# Designing a minibinder against immunity protein Imm1

The target is immunity protein Imm1 from Gammaproteobacteria.

Target sequence: MNTILGGYILDADSVRQQLPAVFDPNYSTIMNVLSSLKEANGVIGLRCQPEPEAGPYELMLYSDDGNFLLMLNEFDEDGDSSVRSINKSGSDSSLISILGDLYSAKSITRDFQLVCSIFKAFAATGNVSELLMN

Starting minibinder: EWRLKNDGKRYTARLVGPNKIVVVDDDDEDDAIVFYLSDDDDDDDPFSIRSLLGKILYLLRDR

Here is the predicted structure of the unmutated complex.
């Protein structure tokens, strides 16, 4: 599986600082790049290149004020795109702002180690457990 | 043009002009949703269009 890691970090003036694209990153590189959003706002993505005919092809992290939103884009067996996210049962229905847009609190985690585990799973297998993202 | 699916419903997303995407429910052409690309789109960012499709799909889940 070949992938591209990229994204951006927002500096203190909210100016986008583009991360260099990394082709076929190892786990250490992925974890180091993810750590830049532990305490900062921004976006990191890991995308399959080439895209598979079916299944997950792109994992995105959006980080804002210690709130983490993960989106896993995938093709179904008919070739249509859909998205999976974290889905906490029993969560309140409140909205949380991530980088200027509102999202359900049930889709958001503050657990950075969970974020790392999800990126590791995607990098290792090309997928994430449906128990974690659905 | 991109084919999207949420909860058994199919949508077609098209780029219209330089800065907006129109999303149409394939079964209800009159109910179009418009999404605008922001001024901070980055031509060097390989994720810009794909990340927007994910956000569109997420928002469709809440309709």
């Amino acid at each position: 599986m070949n992938t591209i890691l990229g994204g951006y970090i927002l500096d203190a003036d909210s100016v986008r600082q583009q991360l260099p694209a990394v082709f076929d990153p190892n786990y250490s590189t992925i974890m180091n790049v993810l750590s830049s959003l532990k305490e900062a706002n921004g976006v990191i993505g890991l995308r399959c290149q080439p895209e598979p005919e079916a299944g997950p092809y792109e994992l995105m992290l959006y980080s804002d004020d210690g709130n983490f939103l993960l989106m896993l884009n995938e093709f179904d067996e008919d070739g249509d795109s859909s998205v999976r996210s974290i889905n906490k049962s029993g969560s309140d229905s409140s909205l949380i702002s991530i980088l200027g847009d509102l999202y359900s609190a049930k889709s958001i985690t503050r657990d950075f180690q969970l974020v790392c585990s999800i990126f590791k799973a995607f990098a290792a297998t090309g997928n994430v457990s449906e128990l974690l993202m659905n | 043009e991109w084919r999207l699916k949420n909860d058994g419903k199919r949508y077609t997303a098209r780029l219209v002009g330089p800065n907006k995407i129109v999303v149409v429910d394939d079964d209800d052409e009159d109910d179009a949703i418009v999404f605008y690309l922001s001024d901070d789109d980055d031509d060097d960012d390989p994720f810009s269009i794909r990340s927007l499709l994910g956000k569109i799909l997420y928002l469709l889940r809440d309709r």

All structures and outcomes described here are predicted by computer, and none has been measured.

## L4N+R10Y+L57M

This variant scores below the starting design, which stays the parent. Binder Leu4 grazes target Asp80 and Ser81, Arg10 in the second strand forms salt bridges with target Asp78 and Asp80, and Leu57 in the helix rests on target Ser81, Ser82 and Val83. The variant has no reliable pose, so the damage cannot be traced.

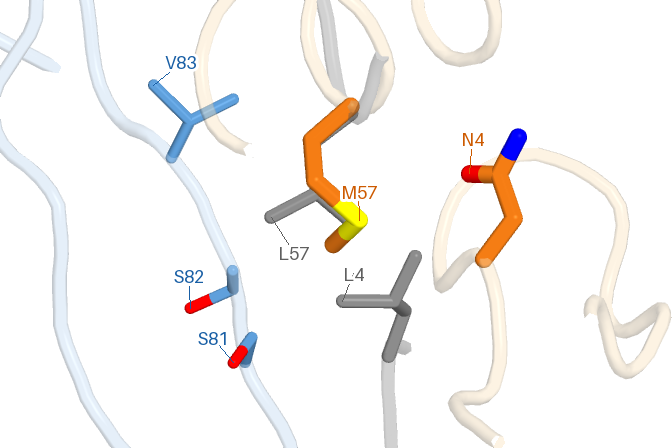
L57M and L4N near target Ser81, Ser82 and Val83, with old side chains gray, new ones orange and target residues blue. Only one of the repeated predictions is pictured each time, with dashes for its possible hydrogen bonds; the text goes by what most predictions agree on, which may be fewer bonds.

## Y58T

Y58T is predicted to bind better and becomes the parent. Helix residue Tyr58 lies against target Met71, Tyr103 and Ser107, hydrogen bonding to Ser107 and the Ser104 backbone. Threonine keeps only the Met71 and Tyr103 packing. Meanwhile, binder Arg50, Ser51 and Leu59 gain contacts with target Phe75, Glu58 and Tyr103, respectively, suggesting that a smaller side chain lets the helix settle.

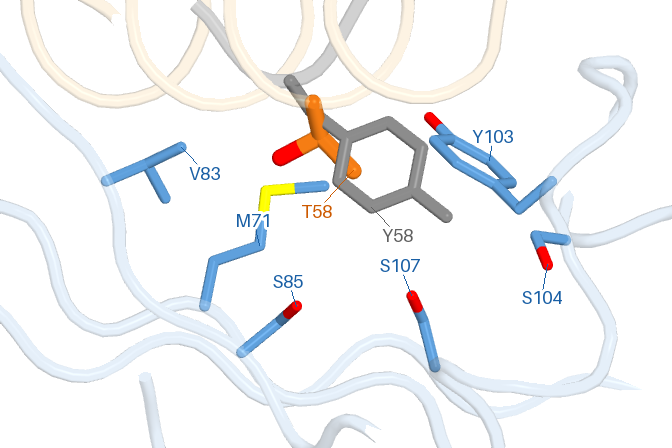
Y58T beside target Met71, Tyr103, Ser104 and Ser107.

## D62Q

The modelled interface improves with D62Q, which is carried forward. Near the end of the binder helix, aspartate hydrogen bonds to the backbone of target Ser104. Glutamine keeps that bond, adds one to the Leu102 backbone and packs against Tyr103. Its longer reach and its amide, which can both donate and accept hydrogen bonds, probably suit this exposed backbone.

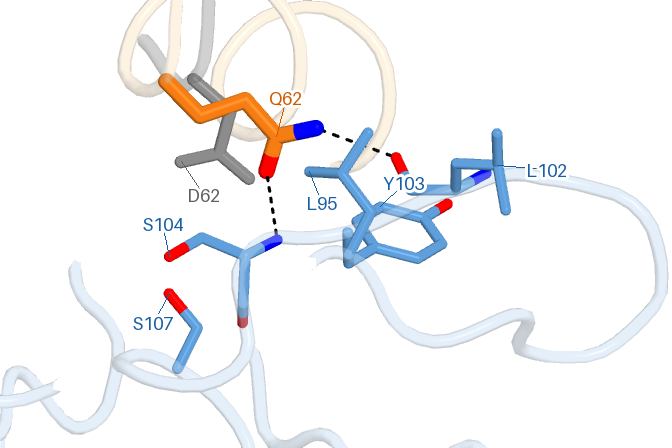
D62Q with target Leu102, Tyr103 and Ser104.

## K55E

K55E is disfavored by the calculation, so the parent stands. Both side chains at this helix position lie against target Tyr62 and Met71, and glutamate even adds a hydrogen bond to Tyr62. The likely cost is a negative charge near target Asp101, on an already acidic surface.

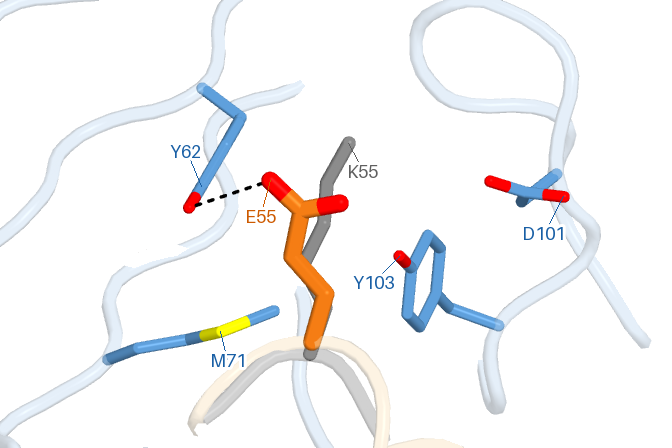
K55E among target Tyr62, Met71, Asp101 and Tyr103.

## L4F

L4F scores far below the parent and is dropped. In the binder's first strand, phenylalanine packs on target Ser81 where leucine only brushes it. However, neighboring Lys5 loses its backbone hydrogen bond to Ser81. The bulky ring may disturb the pairing of binder and target strands.

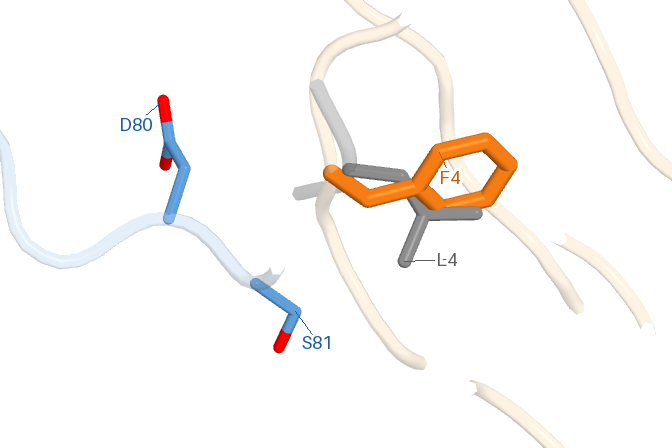
L4F next to target Asp80 and Ser81.

## R61E

With R61E the modelled interface deteriorates sharply, and arginine is retained. From the binder helix, Arg61 hydrogen bonds to the backbones of target Val83 and Asn134, whereas glutamate makes no lasting contact. Arginine can donate to backbone carbonyls and a carboxylate cannot, which plausibly explains the loss.

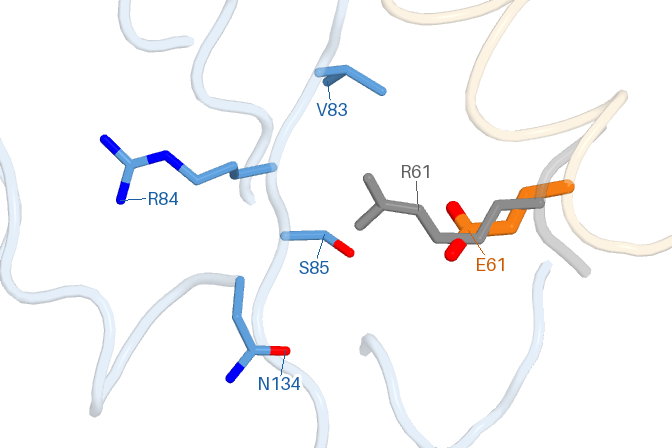
R61E with target Val83, Ser85 and Asn134.

## K5H+L53Y+T58F

This combination is predicted to bind much worse and is discarded. Binder His5 keeps the backbone pairing with target Ser81, but trades lysine's salt bridges to Asp76 and Asp78 for a hydrogen bond to Asp76. In the helix, Tyr53 packs more closely on target Ser81, and Phe58 extends to target Leu69, Val83, Ser85 and Ser107. The added packing may fail to offset the lost charge, or the rings may crowd the helix.

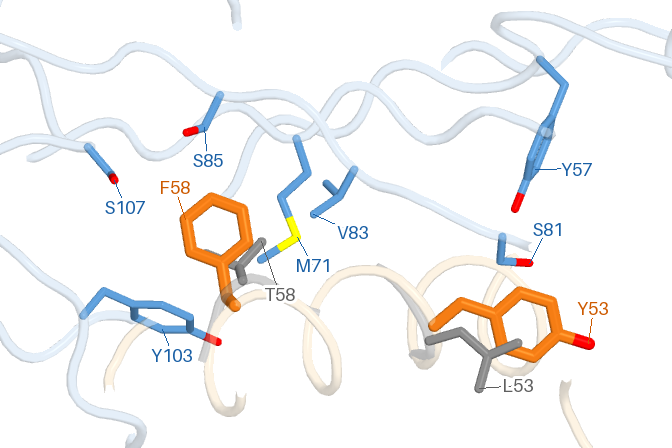
T58F and L53Y with target Met71, Ser81, Val83 and Tyr103.

## L4F+T58I+Q62H

The calculation strongly disfavors this variant, leaving the parent unchanged. It alters the binder's first strand, the threonine against target Met71 and Tyr103, and the glutamine bonded to the target backbone. No dependable pose emerges. Since L4F is harmful alone, the result says little about the other mutations.

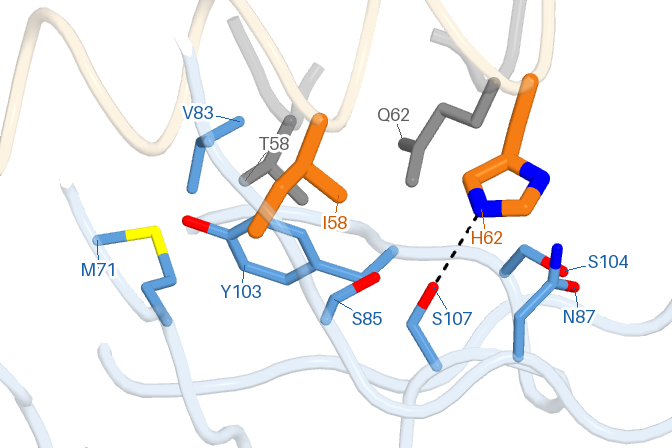
T58I and Q62H near target Met71, Tyr103 and Ser104.

## S51T+L59K

These helix mutations together score above the parent and are adopted. Binder Ser51 touches only target Met60, while threonine, with its extra methyl group, also packs against and hydrogen bonds to Glu58. Binder Lys59 preserves leucine's contact with target Tyr103 and adds a salt bridge to Asp101. Both pair nonpolar packing with a polar group suited to a nearby acid, so either could be responsible.

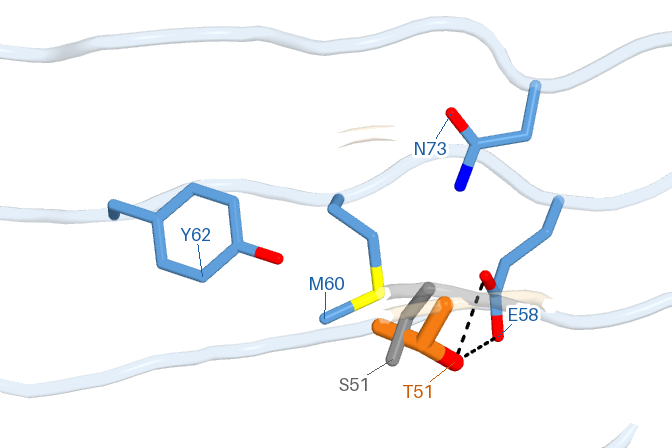
S51T beside target Glu58 and Met60.

## D42K

D42K scores about level with the parent and is not kept. Neither residue at this binder loop position holds a contact with the target, so the charge reversal probably lies too far away to matter.

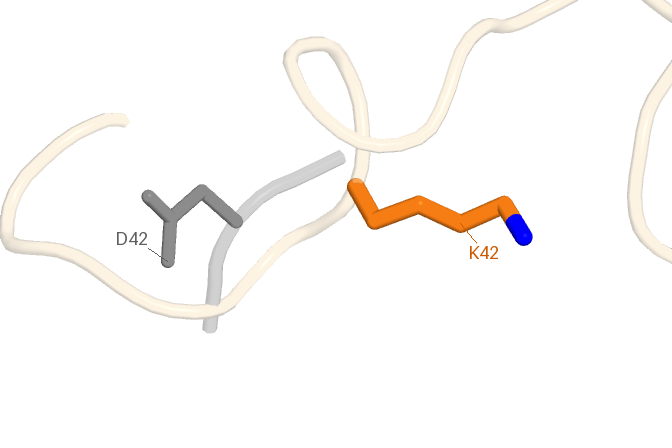
D42K, with the old binder overlaid on the new pose and no target residue close enough to draw.

## R61H+Q62D

R61H+Q62D is predicted to bind worse, and the parent is retained. Binder His61 loses arginine's hydrogen bonds to target Ser85 and the Val83 and Asn134 backbones. Asp62 still reaches target Ser104 but gives up Leu102 and Tyr103. Both losses agree with the earlier single mutations at these positions.

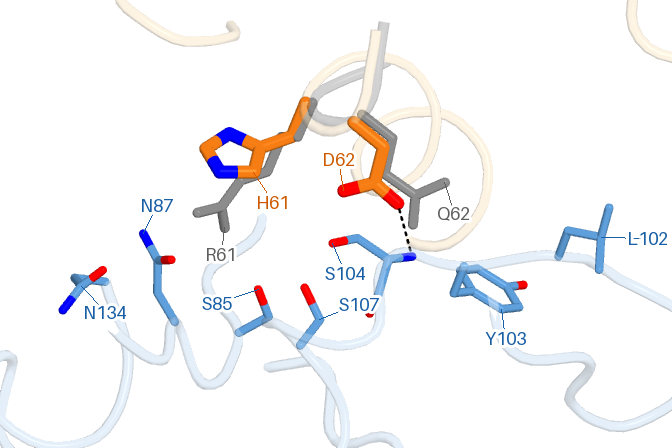
Q62D and R61H with target Ser85, Leu102, Ser104 and Asn134.

## R3M+R10M

The modelled interface deteriorates with this pair, so both strand arginines stay. Binder Met3 maintains the backbone hydrogen bond to target Ser81 but loses the salt bridge to Asp80. Met10 scarcely reaches target Asp80, where arginine bridges to both Asp78 and Asp80. Neutral side chains appear a poor match for this acidic patch.

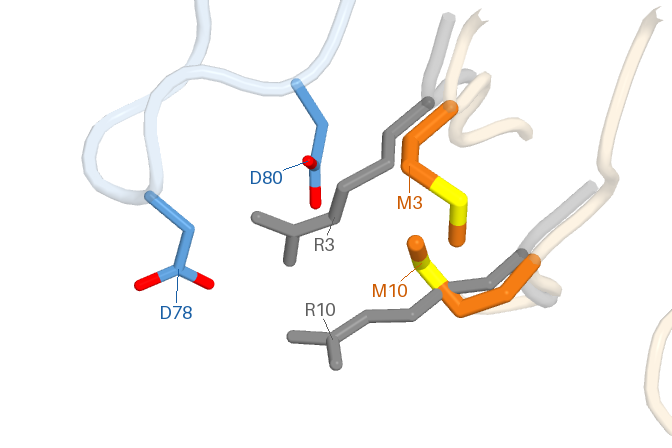
R3M and R10M facing target Asp78 and Asp80.

## D41E+F47A+T58M

This variant is favored by the calculation and becomes the parent. Binder loop position 41 makes no stable contact either way. In the helix, Ala47 gives up phenylalanine's packing on target Gly7, Tyr8, Val43 and Met60 and touches Arg47 instead. Binder Met58 keeps target Met71 and Tyr103 and adds Val83 and Ser85. Flexible methionine may fill this largely nonpolar site more comfortably than a ring, though its contribution is not isolated.

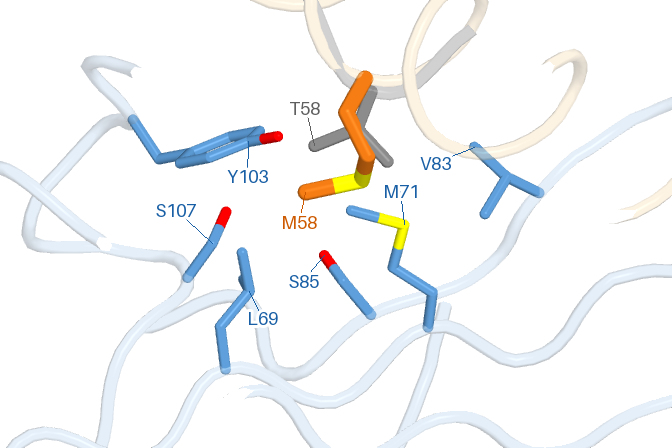
T58M among target Met71, Val83, Ser85 and Tyr103.

## K5V+D40E+L57R

The variant falls far below the parent and is set aside. Binder Val5 keeps its backbone pairing but loses the salt bridges to target Asp76, Asp78 and Asp80. In the loop, Glu40 loses aspartate's salt bridge to target Arg16 and hydrogen bond to Tyr8. Binder Arg57 adds hydrogen bonds to target Asn73 and Ser81, but helix residue Arg50 loses its hold on target Glu51 and Tyr57. The lost charge pairs are a plausible cause.

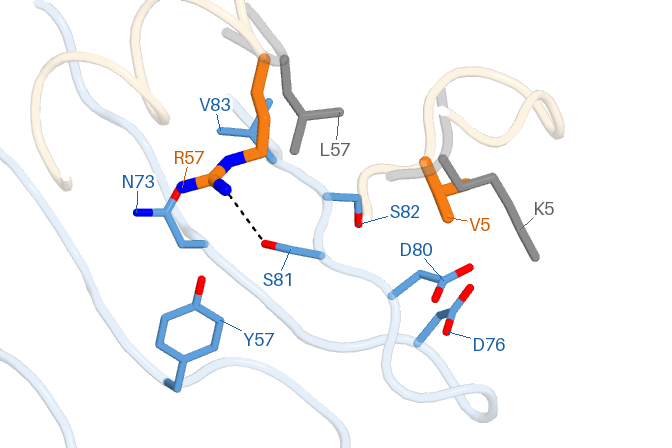
K5V and L57R with target Asn73, Asp76, Asp80 and Ser81.

## P46E

The calculation barely distinguishes P46E from the parent, which is kept. Neither proline nor glutamate at this binder helix position engages the target steadily, consistent with the neutral result.

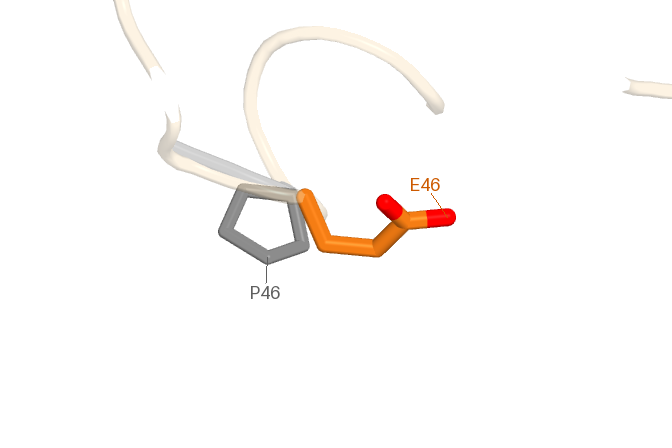
P46E, with no target residue near enough to show.

## D7N

D7N leaves predicted binding essentially unchanged and is not carried forward. This binder loop residue has no persistent target contact with or without its charge.

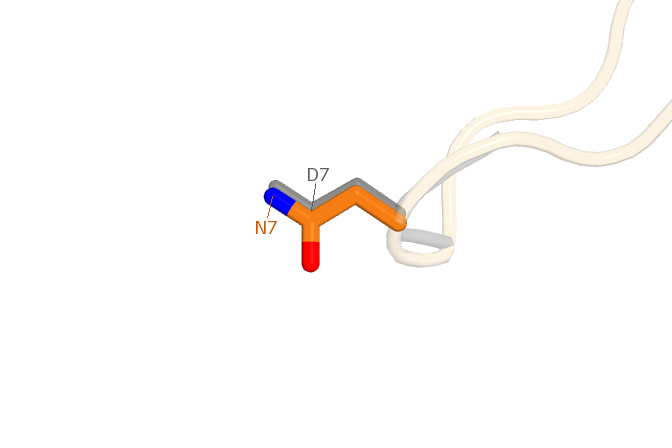
D7N, with no target residue within drawing range.

## R50H+K55Q+L57S

Together these helix mutations are predicted to bind worse, so the parent remains. Binder His50 still packs on target Tyr57 and Phe75, but the salt bridge to Glu51 becomes a hydrogen bond. Gln55 keeps target Tyr62 and Met71 and adds a hydrogen bond to Tyr62. The small Ser57 touches only target Val83, leaving Ser81 and Ser82. Reduced positive charge and thinner packing could both contribute.

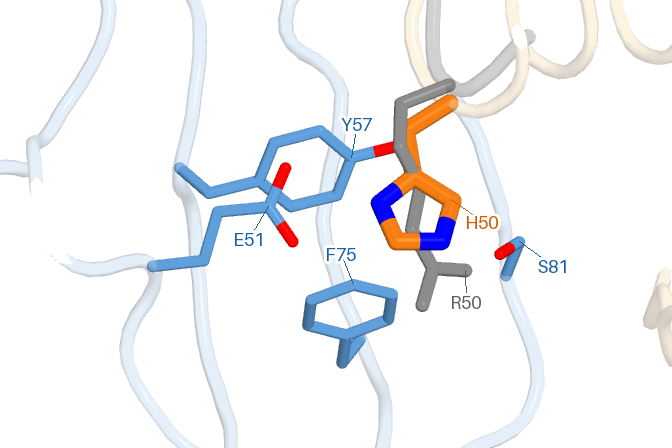
R50H beside target Glu51, Tyr57 and Phe75.

## R50Q+L57R

This pair is heavily disfavored and is not adopted. It removes the charge with which binder Arg50 pairs with target Glu51, and puts a charge where Leu57 packs on target Ser81 through Val83. The resulting pose is too uncertain to show which matters more.

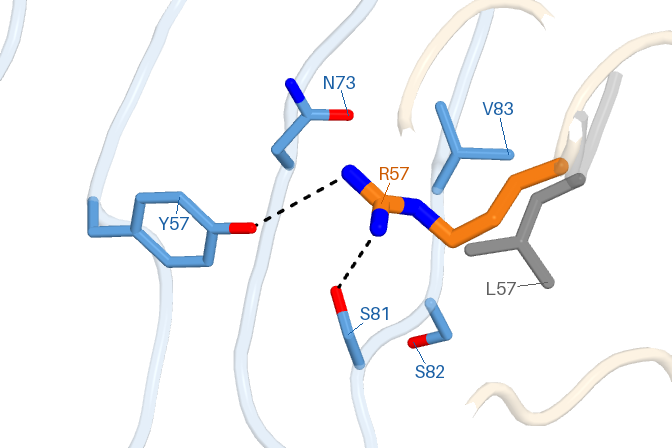
L57R near target Asn73, Ser81, Ser82 and Val83.

## N6A+D25A+S48A

The triple alanine variant scores above the parent and is kept. These positions, in the binder's first strand, third strand and helix, have no steady target contacts before or after. Elsewhere, binder Lys59 loses its salt bridge to target Asp101, and Arg61 its hydrogen bond to Ser85. The contacts do not explain the gain, though an effect on the binder's own fold is possible.

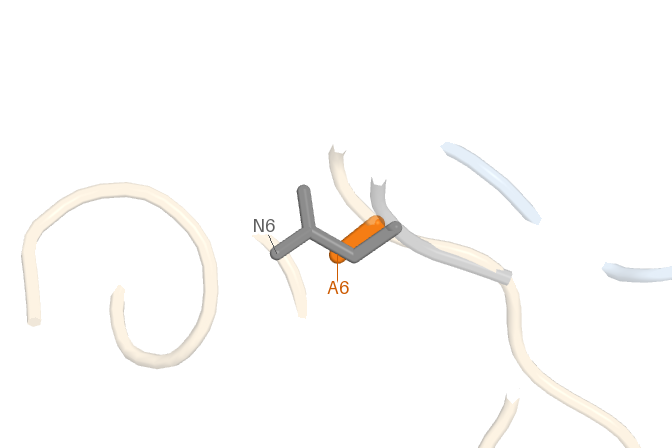
N6A, with no target residue close enough to appear.

## The resulting design

The N6A+D25A+S48A variant is the best overall. It has a confidently modelled interface and is predicted to bind far better than the starting design, from which it differs by N6A+D25A+D41E+F47A+S48A+S51T+Y58M+L59K+D62Q.

Final minibinder: EWRLKADGKRYTARLVGPNKIVVVADDDEDDAIVFYLSDDEDDDDPAAIRTLLGKILMKLRQR

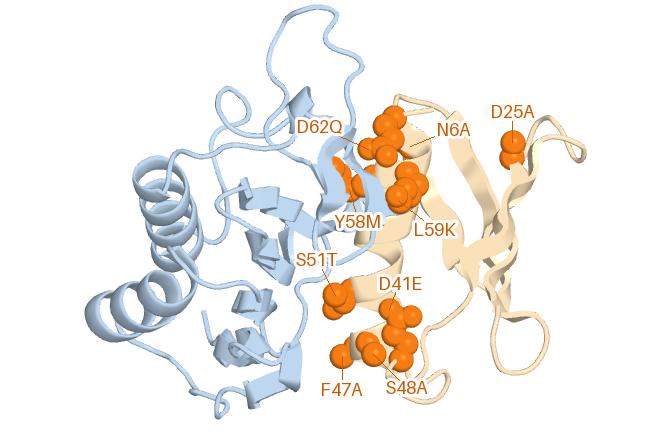
The whole final complex, with the target pale blue, the binder pale orange and side chains that differ from the start as orange spheres.

## What Imm1 wants from a binder

The predictions favor a positively charged strand edge. Binder Arg3 and Lys5 pair with the backbone of target Ser81 and, with Arg10, meet the acidic patch of Asp76, Asp78 and Asp80. Leucine is preferred to phenylalanine at binder position 4. In the loop, binder Asp40 pairs with target Arg16, though its value is never tested alone.

Along the helix, they favor long side chains that combine packing with positive charge: Arg50 against target Glu51, Tyr57 and Phe75, Lys55 against Tyr62 and Met71, and Lys59 against Asp101 and Tyr103. Binder Thr51 suits target Glu58 and Met60, and Leu57 covers Ser81 through Val83. At binder position 58, threonine is favored over tyrosine, and methionine features in the best design. Binder Arg61 and Gln62 supply long hydrogen bond donors for the target backbone at Val83, Asn134, Leu102 and Ser104.

The clearest things to avoid, by these calculations, are glutamate at binder positions 55 and 61, aspartate at 62 and phenylalanine at 4. Variants that strip charge from positions 3, 5, 10 or 50, or replace Leu57, also fare worse, but always with several mutations at once. Binder positions 7, 42 and 46 tolerate the changes tried, and the large ring at 47 appears dispensable. Extra contacts alone do not ensure better predicted binding, especially when they come at the expense of charge matching or backbone hydrogen bonds.